The target is a response regulator from Stenotrophomonas, possibly a single domain of it.

Target sequence: MTSIRVLLVGERNMERLAMESRLSIDARVSVEVVSDACSAAMLVEWRHYSLLVVNVAGLGRSLVDLINTISEHSRESRIAFFGGRSTAKVKAADLIAQERGLALLKVPGLDQPEDGGREYRRFVGERVCGVLAGSVQEAGQEPPTLAQPSLPA

Starting minibinder sequence: RRRRRRRRRRRRRRRRRRGALAVLFSLLMRIIPLLRAEEDDEEEFVSDIKPFLRAIRQSGLGREVRRALLYALIDLLD

Every structure and every effect on binding described here is computed, and none has been measured.

The first round takes the starting design as the reference and makes Arg63Lys/Tyr71Asp in the binder's third helix. Arg63 only grazes the target's Glu72, while Tyr71 lies against the target's Arg61, Val64 and Asp65 and hydrogen-bonds to Asp65. What happens to predicted binding?

It is far weaker, and the binder cannot be placed reliably. The mutations are not separated, but Tyr71Asp is the likelier cause, since it removes a broad ring and brings a negative charge toward the target's Asp65.

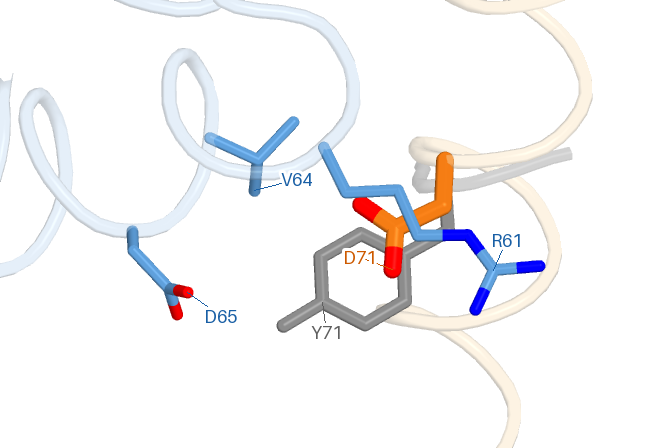
Tyr71Asp beside the target's Arg61, Val64 and Asp65, with the old side chain gray, the new one orange and target residues blue. Each close-up shows one of several predicted models, with close polar atoms joined by dashes; the discussion ignores those that don't recur across predictions.

Asp78, at the binder's C-terminus, forms a salt bridge with the target's Lys89. How does Asp78Tyr compare?

It ranks worse. The tyrosine rests against the target's Gly58, Gly60 and Lys89 and hydrogen-bonds to the backbone of Val56, but these contacts apparently do not repay the lost charge pair.

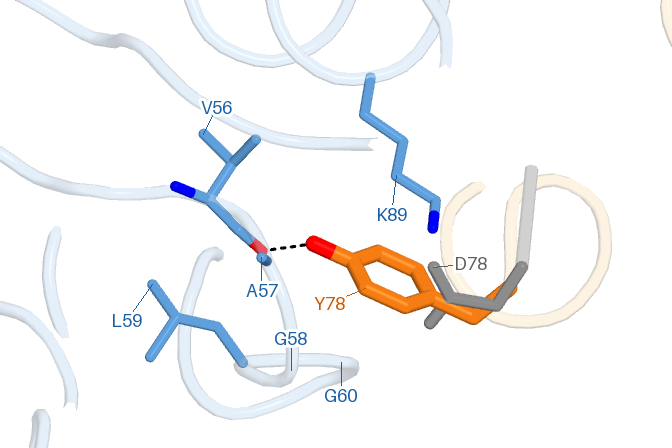
Asp78Tyr with the target's Val56 through Gly60 and Lys89.

In the binder's third helix, Arg67 brushes the target's Val64, Asp65 and Asn68. What does Arg67Trp do?

The mutation is predicted to be damaging, and no dependable pose emerges. A rigid, bulky indole may fit this polar edge less easily than a flexible arginine.

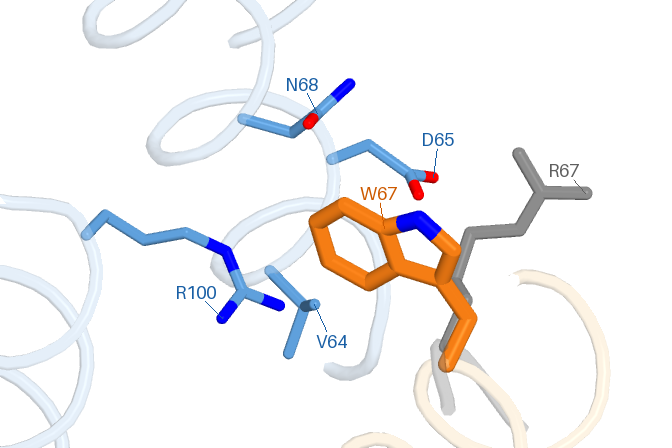
Arg67Trp near the target's Val64, Asp65, Asn68 and Arg100.

The next round makes Leu34Ile/Leu77Val. Leu34, in the first helix, has no lasting contact with the target, and Leu77, in the third, just reaches the target's Ala88, Lys89 and Ala92. What is the result?

This is a better predicted binder and becomes the reference. Val77 settles against those same residues, while Ile34 stays out of contact. The binder's Arg57 also packs against the target's Glu99, Leu73 meets Ile96, and Arg63 pairs with Glu72. A shorter side chain at 77 may let the helix sit closer, although Ile34 could contribute indirectly.

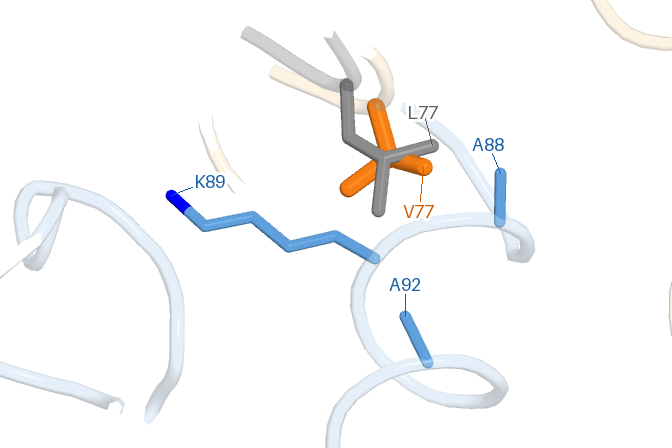
Leu77Val facing the target's Ala88, Lys89 and Ala92.

Ile49, in the binder's second helix, leans on the target's Leu95, and Tyr71 still covers the target's Arg61, Val64 and Asp65. How does Ile49Leu/Tyr71Glu fare?

It ranks far worse, with no trustworthy placement. Ile49Leu is conservative, so suspicion again falls on an acid replacing the ring next to the target's Asp65.

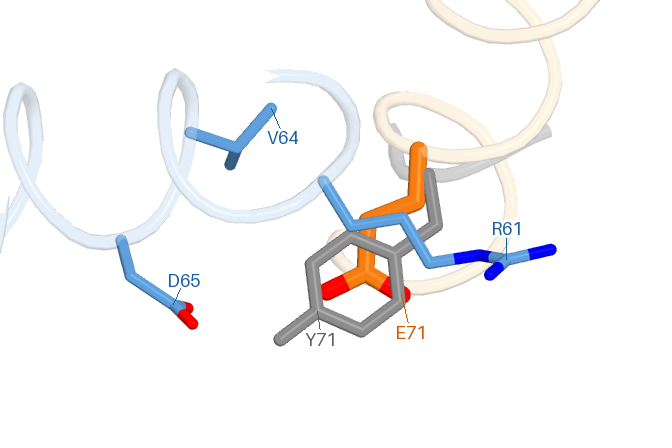
Tyr71Glu with the target's Arg61, Val64 and Asp65.

Neither Gly19 in the binder's first helix nor Asp48 in its second keeps any contact with the target. What comes of Gly19Glu/Asp48Asn?

Predicted binding is much stronger, and this design takes over as the reference. The new residues also stay clear of the target, so the contacts do not explain the gain. Replacing glycine may steady the helix, but neither mutation is tested alone.

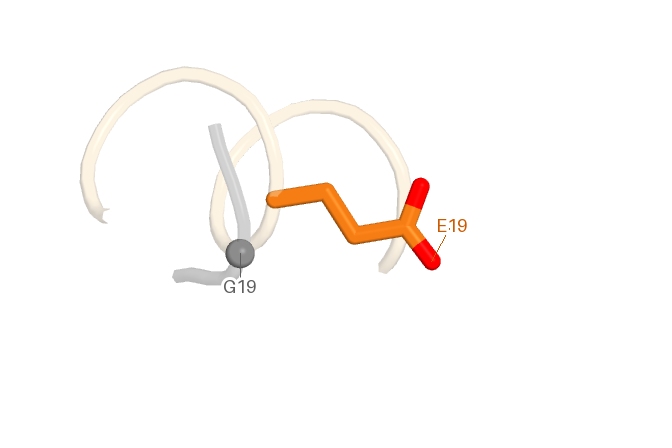
Gly19Glu, with no target residue close enough to draw.

Leu53, in the second helix, sits against the target's Leu95, Ile96 and Glu99. Ile74, in the third, sits against the target's Gly60, Val64 and Ile96. What is expected of Leu53Met/Ile74Asn?

The pair is predicted to be severely damaging, and the pose becomes uncertain. Methionine remains nonpolar, whereas asparagine puts an amide on a greasy surface with few hydrogen-bond partners, making Ile74Asn the more probable cause.

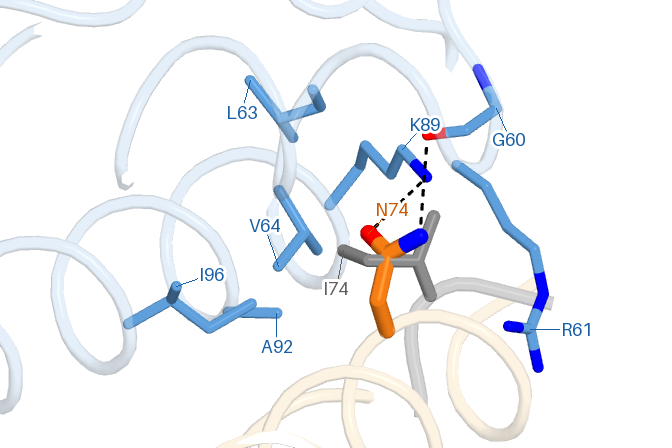
Ile74Asn among target residues including Gly60, Val64 and Ile96.

Arg67Ser/Tyr71Arg alters both the binder's light touch on the target's Val64, Asp65 and Asn68 and the ring lying over Arg61, Val64 and Asp65. Where does it rank?

It ranks worse than the reference. Ser67 hydrogen-bonds to the target's Asn68. Arg71 packs against Arg61 and Val64 and forms a salt bridge with Asp65, but its charge lies close to that of Arg61. The binder's Ile74 trades the target's Val64 for Leu63, and Val77 loses Ala92. With both charges present on this patch, a charged residue at 71 probably meets repulsion whatever its sign.

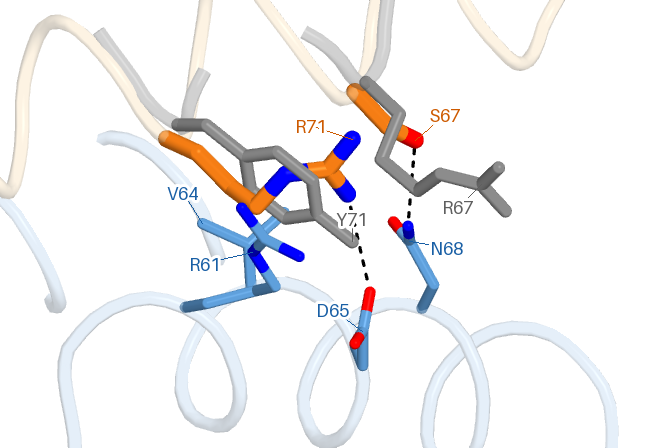
Tyr71Arg and Arg67Ser with the target's Arg61, Val64, Asp65 and Asn68.

Another round makes Leu53Met/Tyr71Trp, replacing the leucine on the target's Leu95, Ile96 and Glu99 and the tyrosine on its Arg61, Val64 and Asp65. How does this design do?

It is a poorer predicted binder. Trp71 preserves the tyrosine's contacts, including the hydrogen bond, but Met53 lets go of the target's Leu95, and the binder's Arg57 stops packing against Glu99. New polar links, from Asp40 to the target's Thr87 and from Arg67 to its Asp65, do not make up the difference. Looser packing around 53 is a plausible cause, though the larger ring may share the blame.

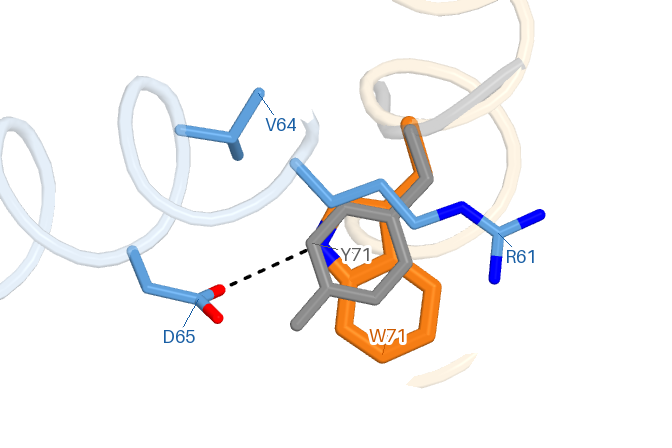
Tyr71Trp against the target's Arg61, Val64 and Asp65.

The binder's Leu35, in the first helix, skims the target's Ala88, and Arg54, in the second, skims the target's Glu99. What follows from Leu35Phe/Arg54Gln?

The combination is predicted to be harmful. Phe35 now packs against Ala88, but Gln54 makes no steady contact, and the binder's Val77 loses the target's Ala92. The ring may crowd its neighbors, or the positive charge near Glu99 may be missed.

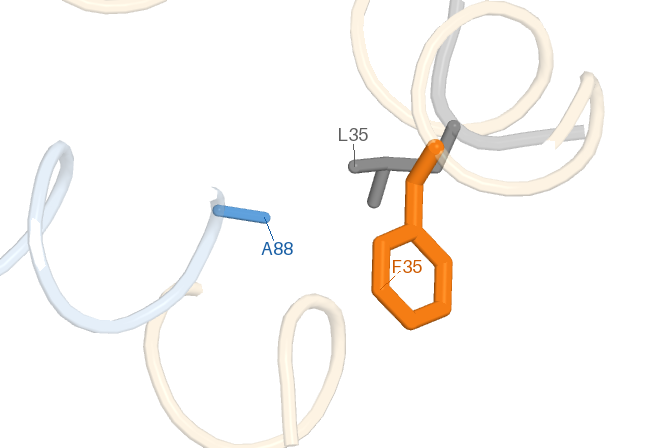
Leu35Phe next to the target's Ala88.

Leu53 rests on the target's Leu95, Ile96 and Glu99, and Val77 on the target's Ala88, Lys89 and Ala92. What is the effect of Leu53Arg/Val77Ile?

Predicted binding is much weaker, and the binder shifts. Arg53 keeps only Leu95, and Ile77 misses Ala92. The binder's Phe45 leaves the target's Ala88 and Lys91, Asp40 replaces Glu42 as the partner of Lys91, and Leu35 moves onto Lys91 and Ala92. A charge in the nonpolar center and extra bulk at 77 could each disturb the fit.

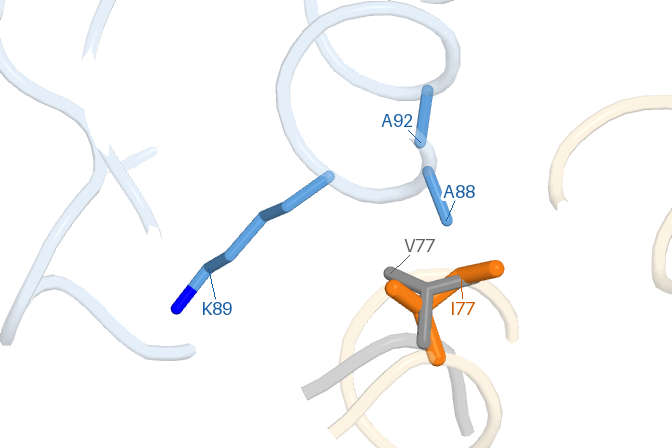
Val77Ile with the target's Ala88, Lys89 and Ala92.

What if Leu53Phe alone replaces the leucine that touches the target's Leu95, Ile96 and Glu99?

It is predicted to be tolerated, ranking about level, and the reference stays. Phe53 keeps the same partners. The binder's Phe45 moves from the target's Ala88 and Lys91 to Leu95, while Lys91 exchanges its salt bridge with Glu42 for one with Asp40 and gains a hydrogen bond to the backbone of Ala37. The site seems to accept a larger nonpolar group that still covers the patch.

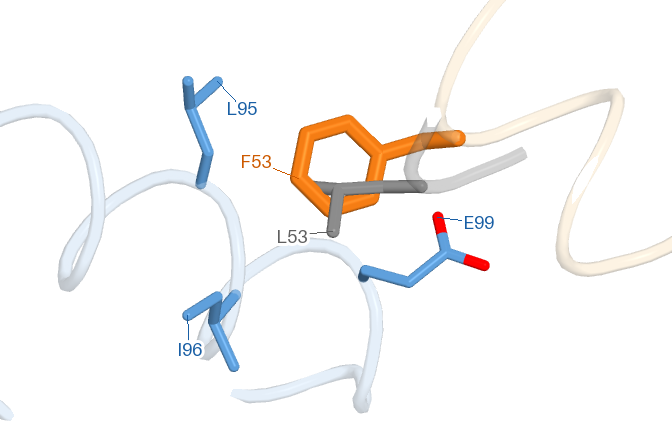
Leu53Phe against the target's Leu95, Ile96 and Glu99.

In the second helix, Phe45 lies on the target's Ala88 and Lys91, and Arg57 packs against and pairs with the target's Glu99. How does Phe45Tyr/Arg57Gln perform?

It ranks worse. Neither new residue holds a contact, the binder's Val46 and Lys50 leave the target's Leu95, and Glu42 loses Lys91. Instead, Leu35 meets the target's Lys91 and Ala92, and Asp40 pairs with Lys91. The helix appears to loosen, whether from the added hydroxyl, the missing charge or both.

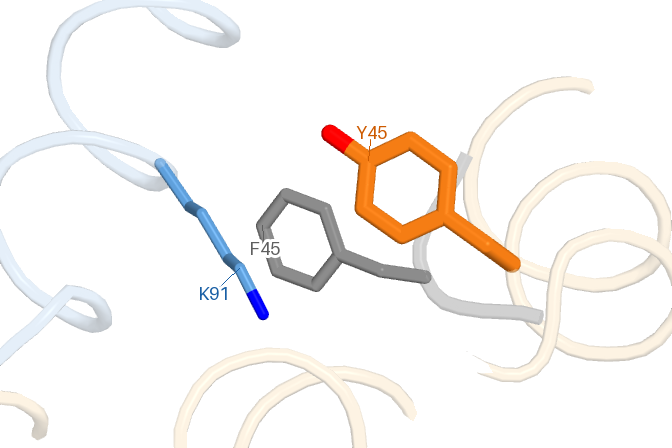
Phe45Tyr near the target's Lys91, with the old binder laid onto the new pose.

Ala37 sits in a binder loop, without steady contact with the target. Does Ala37Ser matter?

It is predicted to be harmless, with essentially no change, and is not carried forward. Serine makes no lasting contact either, so its hydroxyl presumably has little to gain or lose.

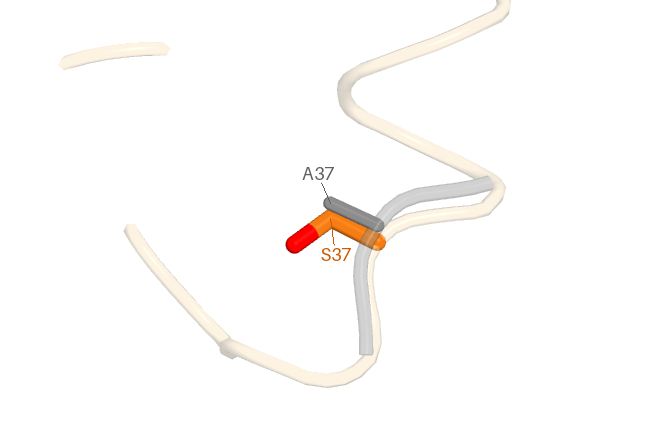
Ala37Ser, with no target residue within drawing range.

Asp40, also in a binder loop, has no persistent target partner in the reference. What does Asp40Phe bring?

The mutation is predicted to be advantageous and joins the reference. Phe40 packs against the target's Thr87 and Ala88, whose small side chains probably leave room for a ring to extend the buried surface.

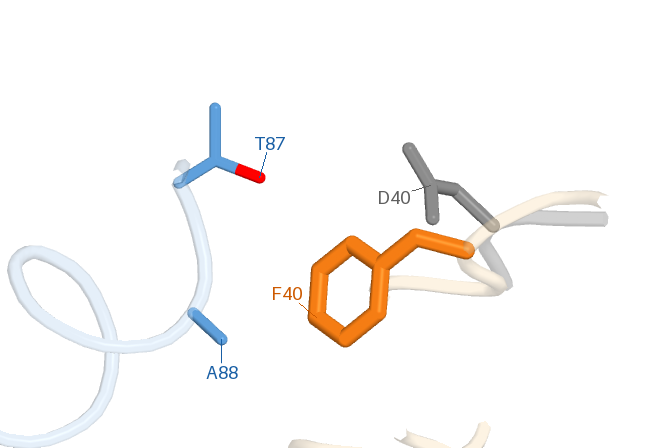
Asp40Phe with the target's Thr87 and Ala88.

Phe25, in the first helix, holds no contact with the target, while Lys50, in the second, lies along the target's Leu95. How does Phe25Asp/Lys50Arg compare?

It ranks about the same, leaving the reference unchanged. Asp25 stays away from the target and Arg50 still touches Leu95, likely because arginine offers a similar hydrocarbon stem.

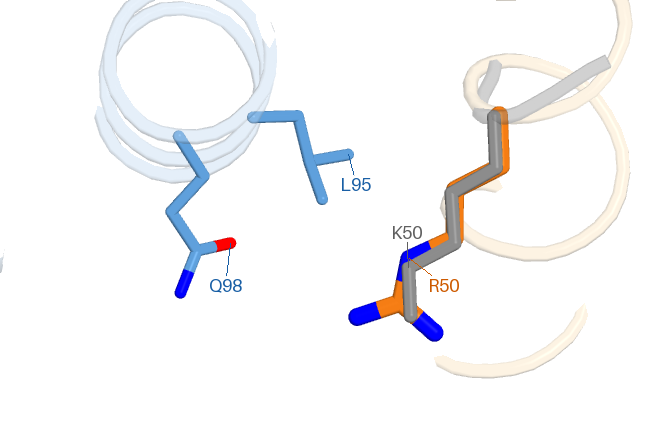
Lys50Arg near the target's Leu95 and Gln98.

The best design carries Gly19Glu/Leu34Ile/Asp40Phe/Asp48Asn/Leu77Val. It is a far better predicted binder than the start, and its interface is modelled with confidence.

Final sequence: RRRRRRRRRRRRRRRRRREALAVLFSLLMRIIPILRAEEFDEEEFVSNIKPFLRAIRQSGLGREVRRALLYALIDLVD

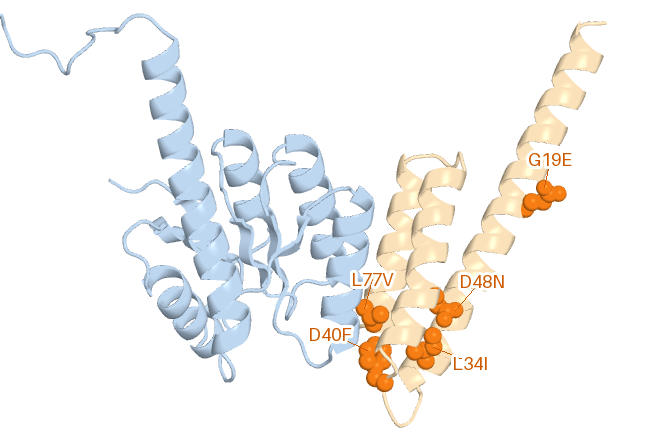
The final complex, with the target pale blue, the binder pale orange and side chains that differ from the start as orange spheres.

The predictions favor a nonpolar center, in which the binder's Val46, Ile49, Leu53, Leu70, Leu73 and Ile74 cover the target's Val64, Leu95 and Ile96, with phenylalanine also acceptable at 53. Near the target's Thr87, Ala88 and Lys89, they favor rings at 40 and 45 and a compact valine at 77. Position 71 does best with tyrosine, a neutral ring that can hydrogen-bond to the target's Asp65. Around the rim, the favored design pairs the binder's Glu42, Arg57, Asp75 and Asp78 with the target's Lys91, Glu99, Arg61 and Lys89, respectively. Glu19 with Asn48 is also worth keeping, for reasons the interface does not reveal.

The predictions argue against tryptophan at 67 and against trading the acid at 78 for tyrosine. On the less direct evidence of paired mutations, they also disfavor a charge at 71, especially a negative one, polar side chains at 53 or 74, and changing Phe45 and Arg57 together.